The starting design was a 124-residue nanobody modelled against the bacterial large ribosomal subunit protein uL30. All structures and binding effects described here were predicted by computation, and none was measured.

Target sequence: MAKMAKTFVVTLKRSTIKCTQDQKDAVRVLGLKKIRQTVEVKDSAAARGNIMKVQHLIDVEVKG

Starting nanobody: QVQLVESGGGLVQAGGSLTLSCVASGRPFRVLAEGWFRQAPGKEREFVAAIGVLGGRTNYADSVKGRFTISRDDAKNTVYLQMNSLKPEETAVYYCAATRISRVRLREEDVDYWGQGTQVTVSS

Computed backbone of the complex, before any changes:
């Protein structure tokens, strides 16, 4: 696993309309509701799992 | 900040293989994508390959797909580029590149950190 960060800054870049339900759920759990929305997500195994499911839809950056 | 040091360049015969390495130091936790660009004499620097730190997504330039493989050893903060079936036109300086954004479709302008480059020469 990559070195632990404290917080990811996650931005939704693409629509979830054509996505599987599992991908739609991952976006929802991350707190992303609309394109260009940015959220801060604490680094955790669960957060990384959701991020990895939808990497094609988002940009991620380490805060700080 | 983040320092990138390439190694593994050299002279190889056409059809041969070579492995490049890039070690990241300083604050490597800020890097979410890594990759390689190359610049041949008289040409612009071009994208070769990239790998994401989260989940290991990869992207390759069309010209190297199937022959080059990018990989990462998280414990060593090291990215490898395995280059097989090398062609003379792949003679270039190869640059390690890193970005703070988890995007593997990299443009030169997306790169936050560059290495000094390592020369690869493929003889016919």
């Amino acid at each position: 696993m990559a070195k632990m960060a404290k917080t990811f800054v996650v931005t939704l870049k693409r629509s979830t309309i054509k996505c599987t339900q599992d991908q739609k759920d991952a976006v929802r759990v991350l707190g992303l509701k609309k394109i260009r929305q940015t959220v801060e997500v604490k680094d955790s195994a669960a957060a990384r799992g959701n991020i990895m499911k939808v990497q094609h839809l988002i940009d991620v950056e380490v805060k700080g | 900040q983040v320092q990138l040091v390439e190694s593994g360049g050299g002279l190889v015969q056409a059809g041969g293989s070579l492995t490049l390495s890039c070690v990241a130091s300083g604050r490597p936790f800020r890097v979410l994508a890594e990759g390689w660009f190359r610049q041949a004499p008289g040409k612009e620097r071009e994208f070769v390959a990239a790998i994401g730190v989260l989940g290991g997504r990869t992207n390759y330039a069309d010209s190297v797909k199937g022959r080059f493989t990018i990989s990462r050893d998280d414990a060593k903060n090291t990215v490898y580029l395995q280059m097989n079936s090398l062609k003379p036109e792949e003679t270039a300086v190869y640059y390690c590149a890193a970005t703070r954004i988890s995007r593997v479709r990299l443009r030169e302008e997306d790169v936050d950190y560059w290495g000094q480059g390592t020369q690869v020469t493929v003889s016919s």

Residues are numbered sequentially along each chain, without an antibody numbering scheme. All three binding loops met the target. In CDR1, R30 hydrogen-bonded to the backbone of target G64, and L32 lay against target V60, E61 and V62. In CDR2, L54 touched target F8 and made a backbone hydrogen bond to the helical target residue Q55, against which R57 also rested. CDR3 followed a target strand: I101 touched D59, R103 formed a salt bridge with it, and S102 paired backbone to backbone with V60. Each design was made from, and compared with, the best sequence so far, called the parent sequence.

Design 1 combined L54→M, R57→Y and R103→Y, and it scored below the parent sequence. No reliable binding mode emerged, so only the old contacts could be examined. Tyrosine at 103 could not reproduce the salt bridge to target D59, and both CDR2 residues contacting target Q55 had changed as well.

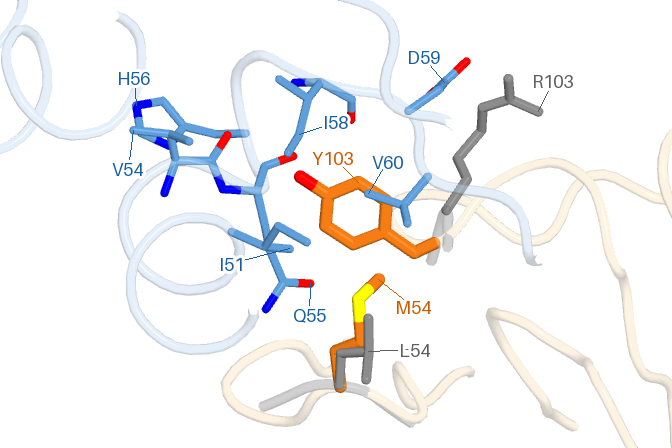
L54→M and R103→Y, laid onto the parent's pose near target Q55, D59 and V60, with old side chains in gray, new ones in orange and target residues in blue. Throughout, dashed lines are the polar contacts of just the one model drawn; the description keeps to bonds found in a majority of the models.

Design 2, with L54→I, G55→R and S102→A, was strongly disfavored by the calculation. Its position on the target was uncertain. Alanine removed the hydroxyl of S102 beside target V60, while arginine introduced bulk and charge where G55 had only grazed target M52 and Q55. Their effects could not be separated from that of the isoleucine.

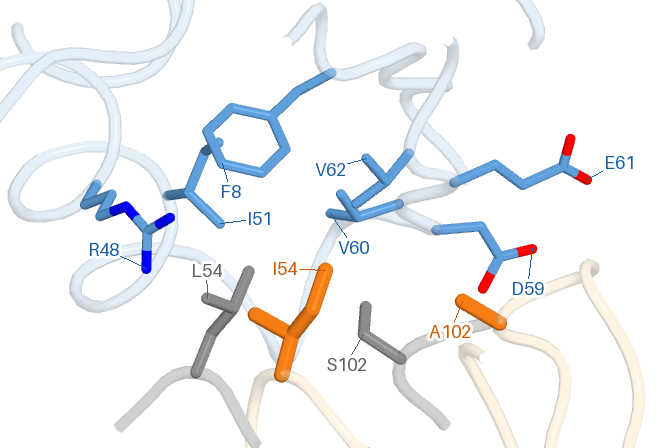
L54→I and S102→A, with target F8, R48, I51 and D59 to V62.

For design 3, L32→F, G55→R and I101→D, the predicted effect was negative. The complex was again poorly defined. Aspartate at 101 would have brought a negative charge close to the target's acidic D59 and E61, and phenylalanine may have fitted the strand less well than L32.

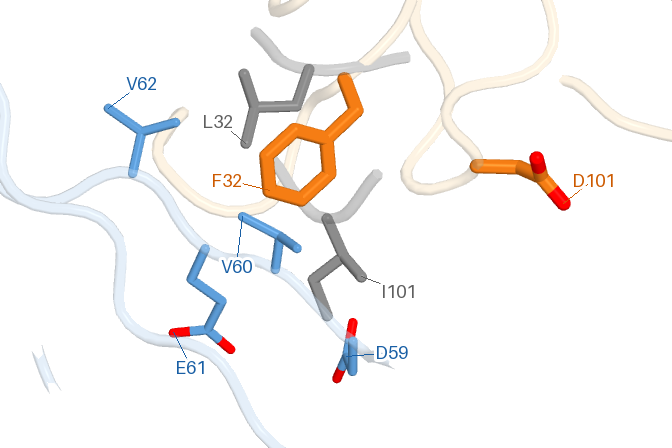
L32→F and I101→D beside target D59, V60, E61 and V62.

Predicted affinity decreased in design 4, which carried G55→N, R100→S and S102→T. The model could not place it with confidence. G55 and R100 had made only glancing contact, the latter with target V60 to V62. Threonine kept a hydroxyl at 102, but added a branch next to the backbone that paired with target V60, which may have been awkward.

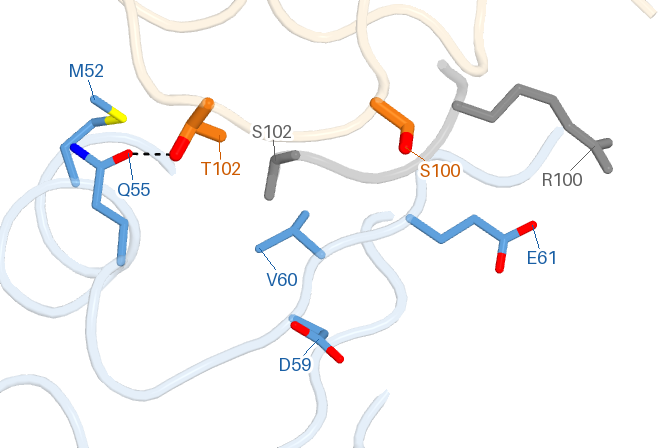
S102→T and R100→S, with target M52, Q55, D59, V60 and E61.

Design 5 introduced R30→Y, G55→S and R100→S and scored far below the parent sequence. Without a dependable pose, the fate of the hydrogen bond from position 30 to target G64 was unknown. The design removed two arginines from near the target's C-terminal end and once more replaced G55, whose flexibility may have helped shape CDR2.

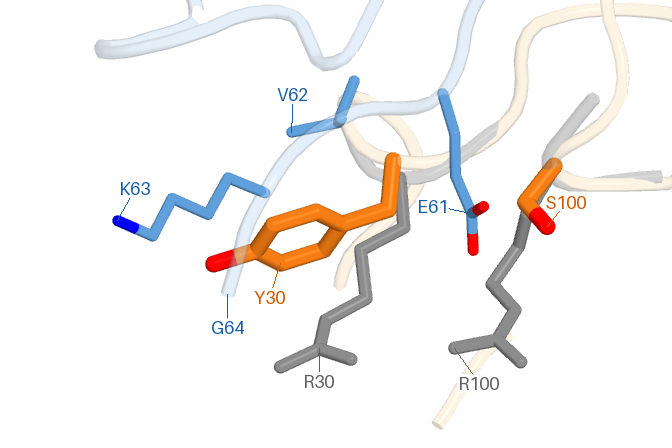
R30→Y and R100→S, laid onto the parent's pose beside target E61, V62, K63 and G64.

The calculation also disfavored design 6, made by R57→L, R100→G and I101→M. It yielded no trustworthy arrangement of the two chains. Leucine lacked the reach and polar tip of R57, which had rested on target Q55, and glycine may have loosened CDR3 just before it met the target strand.

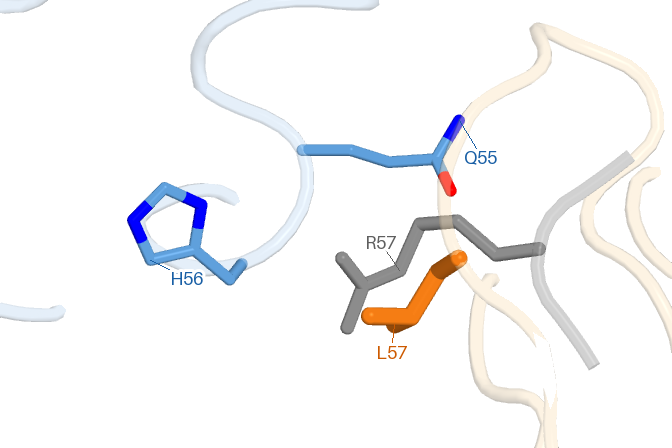
R57→L beside target Q55 and H56.

With R30→K, L54→I and I101→R, design 7 scored above the parent sequence. K30 preserved the hydrogen bond to target G64. I54 kept the contacts with target F8 and Q55 and also reached R48 and I51, suggesting fuller use of the surface between the target's strand and helix. Whereas I101 had simply touched target D59, R101 lay along E61 and formed a salt bridge with it. S102 lost one hydrogen bond to target V60 but retained the backbone pairing.

All three mutations were carried forward. L54→I had also appeared in the strongly disfavored design 2, a reminder that an outcome belongs to the whole set of mutations.

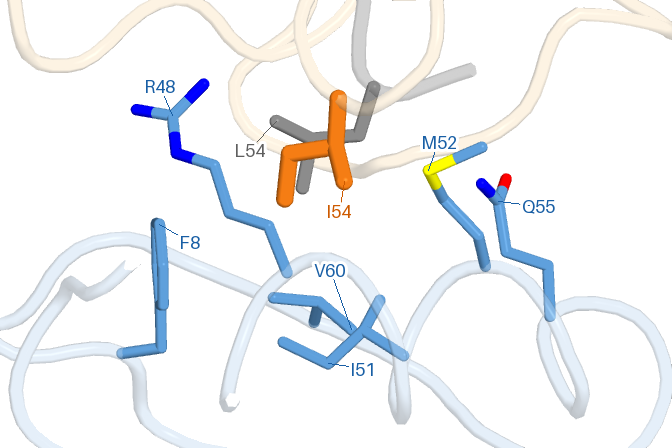
L54→I among target F8, R48, I51, M52, Q55 and V60.

In design 8, L32→M, I54→G and S102→D, predicted affinity decreased sharply. No convincing complex was obtained. Glycine removed the entire side chain that had lain against target F8, R48 and I51, and aspartate put a charge against the nonpolar target V60. Either could plausibly have been costly, as could the more flexible methionine at 32.

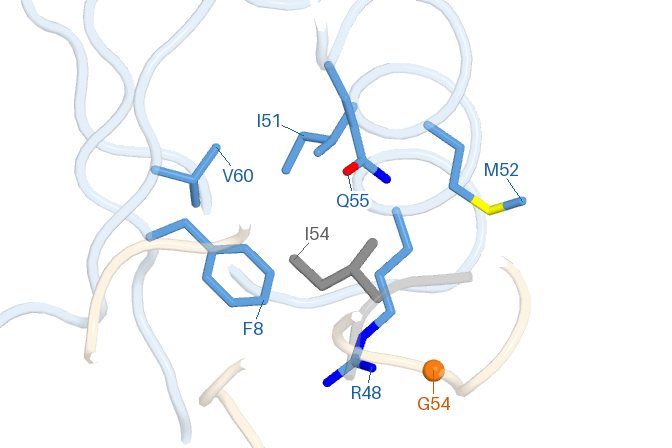
I54→G, laid onto the parent's pose among target F8, R48, I51, M52, Q55 and V60.

Design 9 made the mutations I54→L, R100→S and R101→T, with a negative predicted effect. Leucine still touched target F8 and R48 but no longer reached I51. Threonine stayed against target E61 without the salt bridge. S100 gained a backbone pairing with target V62, and S102 recovered its extra hydrogen bond to V60, but these apparently did not make up for the lost packing and charge pairing.

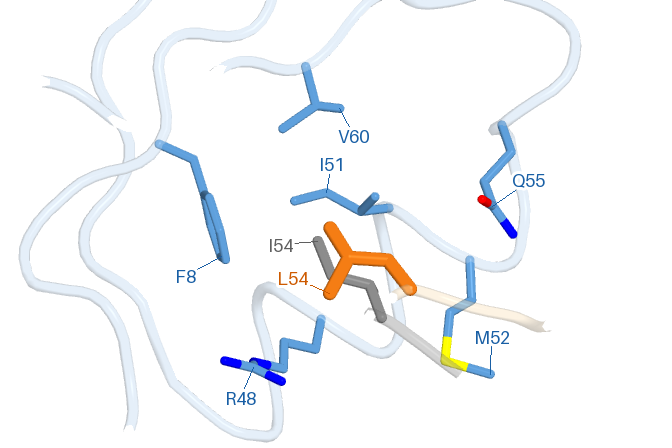
I54→L, with target F8, R48, I51, M52, Q55 and V60.

Design 10, carrying F29→S, K30→L and S102→L, was strongly favored by the calculation. F29 had lain against target M4, K6 and V62, whereas S29 made a backbone hydrogen bond to K6. L30 gave up the hydrogen bond to target G64 and only brushed V62 and G64. L102 kept the backbone pairing with target V60 and now touched both V60 and Q55, so its nonpolar side chain probably helped fill the space between strand and helix.

Elsewhere, R100 gained a backbone pairing with target V62, while R101 lost its salt bridge. No single mutation could be credited with the gain, and all three entered the parent sequence.

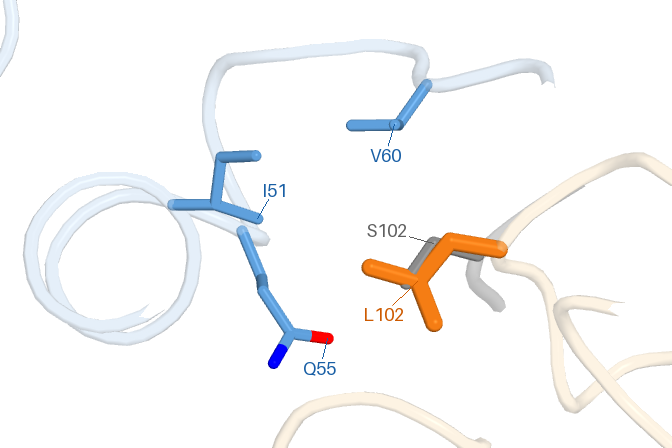
S102→L beside target I51, Q55 and V60.

The predicted effect of V53→W, I54→L and T99→F in design 11 was strongly negative. Neither new aromatic residue found a lasting contact with the target. Position 54 lost target I51 and its hydrogen bond to Q55, L32 lost a contact it had by then made with target F8, and R100 lost its hydrogen bonds to target V62. R101 and R103 gained salt bridges to target E61 and D59, which suggested that charge pairs could not replace close packing and backbone bonding.

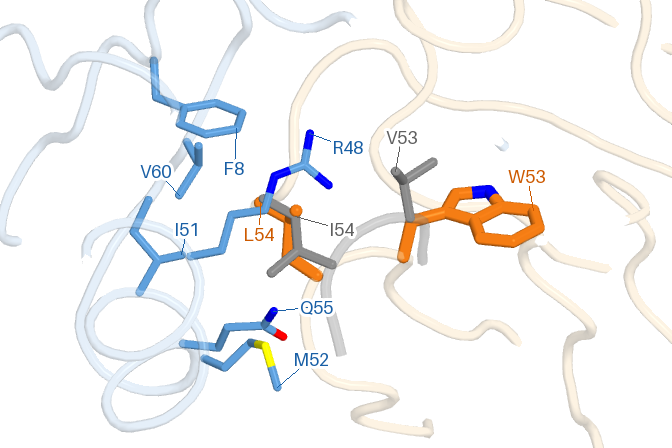
I54→L and V53→W, with target F8, R48, I51, M52, Q55 and V60.

Design 12, with S29→T, L30→M and R57→L, scored below the parent sequence. T29 retained the backbone hydrogen bond to target K6, and M30 actually sat more closely against target V62 and G64. L57, however, only skimmed target Q55, where arginine had rested firmly. That was the visible loss, although it need not have been the only cause.

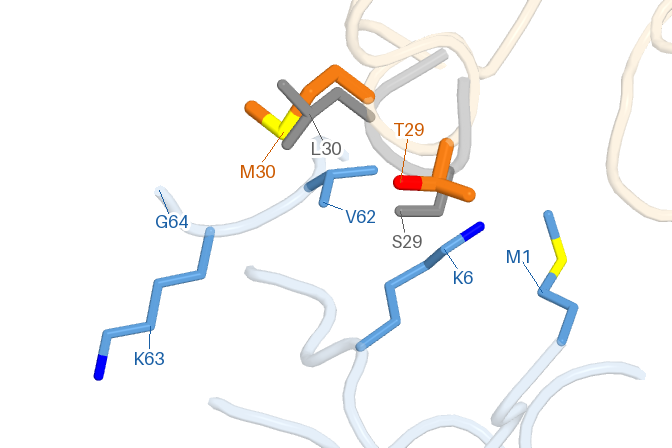
L30→M and S29→T, with target K6, V62, K63 and G64.

Predicted affinity decreased greatly in design 13, which combined S29→F, I54→L and L102→N. Its binding mode was unresolved. The first two mutations restored starting residues, and the third placed a polar amide where leucine had covered target V60 and Q55. The result was consistent with a preference for nonpolar packing at 102, without isolating it.

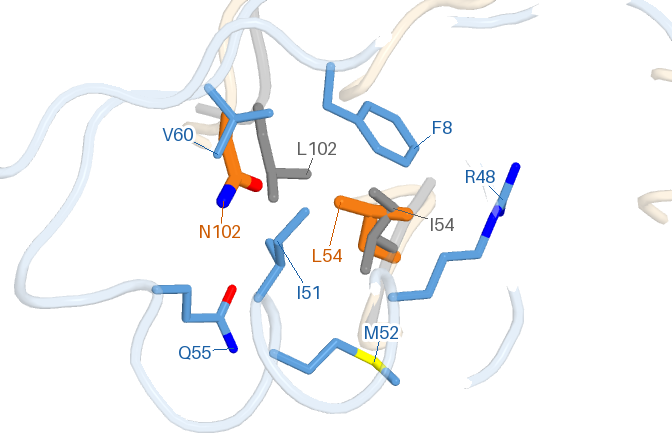
I54→L and L102→N, with target F8, R48, I51, M52, Q55 and V60.

For design 14, G52→L, I54→F and E108→L, predicted affinity increased. Binder G52 had made no sustained contact, but leucine there reached target M52. F54 kept target F8, R48 and I51 and added M52, although the backbone hydrogen bond to Q55 was no longer seen. R57 now also lay against target M52 and hydrogen-bonded to Q55, and L102 gained a backbone hydrogen bond to Q55.

CDR2 thus appeared to enclose the target's methionine, whose flexible, nonpolar side chain suits leucine and aromatic neighbours. L108, like the glutamate before it, stayed clear of the target, so the contacts did not reveal its contribution. All three mutations were retained.

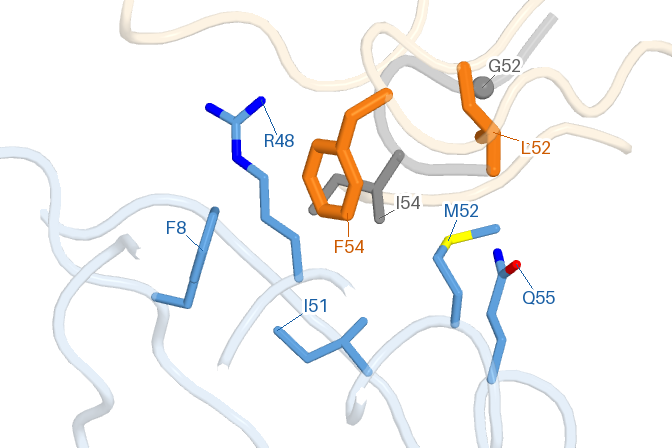
I54→F and G52→L, with target F8, R48, I51, M52 and Q55.

Design 15 carried S29→T, L32→D and G55→L, and the calculation strongly disfavored it. It could not be positioned reliably. L32 had covered target F8, V60, E61 and V62, a mostly nonpolar patch with one acidic residue, so aspartate was probably a poor match on both grounds. Leucine at 55 may also have crowded the loop beside target M52.

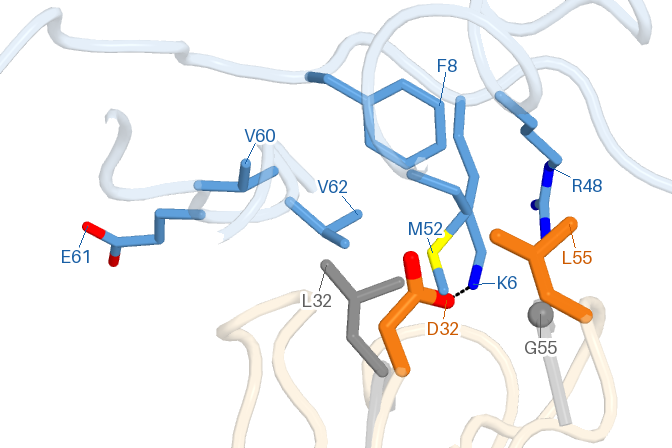
L32→D and G55→L, with target K6, F8, M52 and V60 to V62.

With L30→P, L32→I and L52→Y, design 16 scored far below the parent sequence. The nanobody shifted on the target. Y52 lost target M52 and scarcely reached Q55, I32 lost target E61, and the hydrogen bonds from S29 to target K6 and from L102 to target Q55 disappeared. P30 added contacts with target K6 and G64, V53 hydrogen-bonded to target R48, and R103 packed against target D59, but these gains apparently did not offset the displacement.

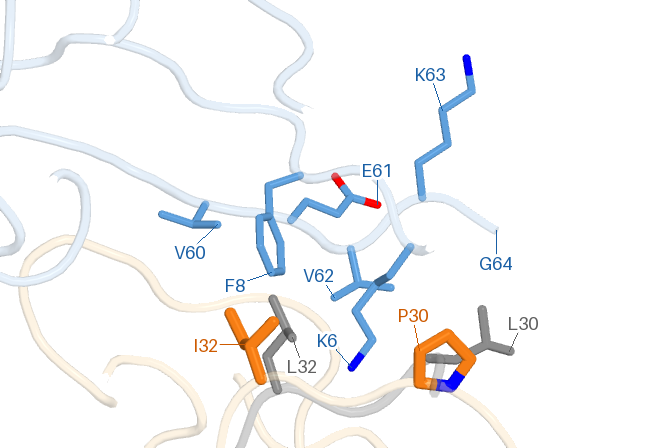
L32→I and L30→P, with target K6, F8 and V60 to G64.

In design 17, L52→M, R57→E and L102→Y had a large negative predicted effect. Here too the pose moved. The binder's new M52 and E57 both lay against target Q55, leaving target M52 without its packing from either position, and the hydrogen bonds made by R57 were gone. Y102 kept the backbone pairing with target V60 but lost the packing against it and the hydrogen bond to Q55, suggesting that the ring fitted less well than leucine. S29 also lost its bond to target K6.

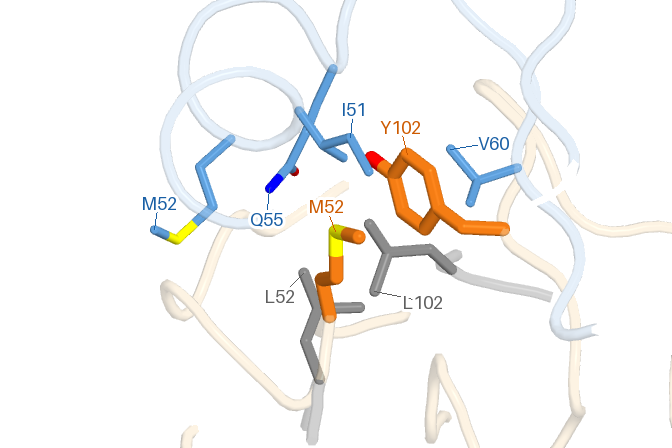
L102→Y and L52→M, with target I51, M52, Q55 and V60.

Design 18, made by L30→I, L32→F and R103→V, was heavily disfavored by the calculation. The prediction settled on no clear pose. Valine could not maintain the salt bridge to target D59, and the other mutations reshaped both leucines lying against target V62. Keeping those positions nonpolar did not rescue the design.

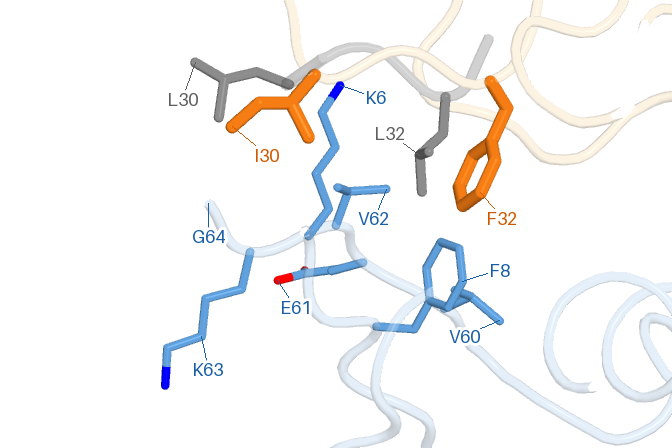
L32→F and L30→I, with target K6, F8 and V60 to G64.

Predicted affinity decreased steeply for design 19, with S29→P, R100→S and L102→T. The model of the complex was unreliable. Proline has no backbone NH and may have disturbed the bond to target K6. Serine removed an arginine that by now lay against target V62 and hydrogen-bonded to the backbone of V62 and G64, while threonine was probably too short to span target V60 and Q55.

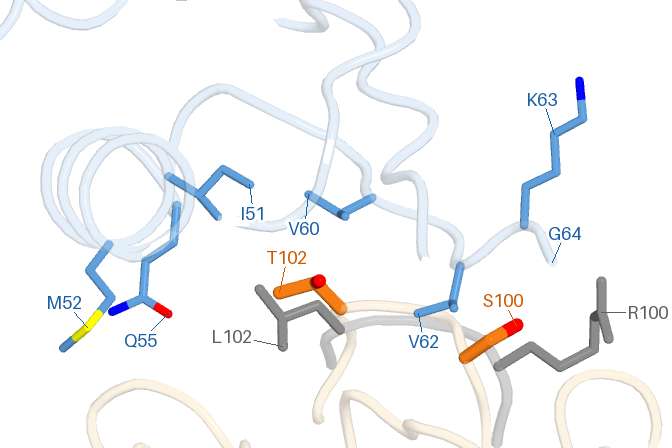
L102→T and R100→S, with target Q55, V60, V62 and G64.

Design 14 was therefore the best overall. It scored far above the starting design and had a confidently predicted interface, in which the salt bridge from R101 to target E61 was present again. Its net mutations were F29→S, R30→L, G52→L, L54→F, I101→R, S102→L and E108→L.

Final nanobody: QVQLVESGGGLVQAGGSLTLSCVASGRPSLVLAEGWFRQAPGKEREFVAAILVFGGRTNYADSVKGRFTISRDDAKNTVYLQMNSLKPEETAVYYCAATRRLRVRLRLEDVDYWGQGTQVTVSS

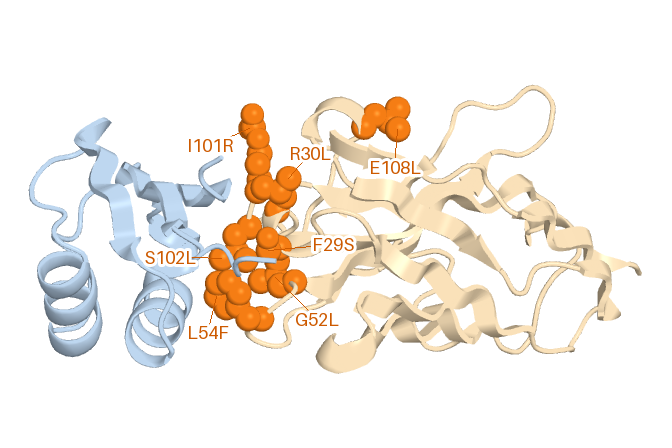
The whole final complex, with the target in pale blue, the binder in pale orange and side chains that differ from the start as orange spheres.

The predictions favored a binder that paired with the target's strand while covering the nonpolar surface between that strand and the neighbouring helix. Binder positions 100 and 102 supplied backbone hydrogen bonds to target V62 and V60, with arginine at 100 and leucine at 102 adding side-chain packing. Leucine at 32 covered target F8 and V60 to V62. A large hydrophobic residue at 54, phenylalanine in the best design, reached target F8, R48, I51 and M52, supported by leucine at 52. Around this core, the calculations favored arginines at 57 for target M52 and Q55, at 101 for E61 and at 103 for D59, with serine at 29 near target K6 and leucine at 30 against V62.

The changes to avoid, by the same predictions, were acidic residues facing the target's strand, loss of the side chain at 54, and added aromatic bulk at 32, 52 or 102. Every design that replaced L32, G55, R57, R100 or R103 was disfavored. Because mutations always came in groups, these preferences remained inferences, but together they pointed to well-fitted hydrophobic packing and intact backbone pairing, bordered by positive charge.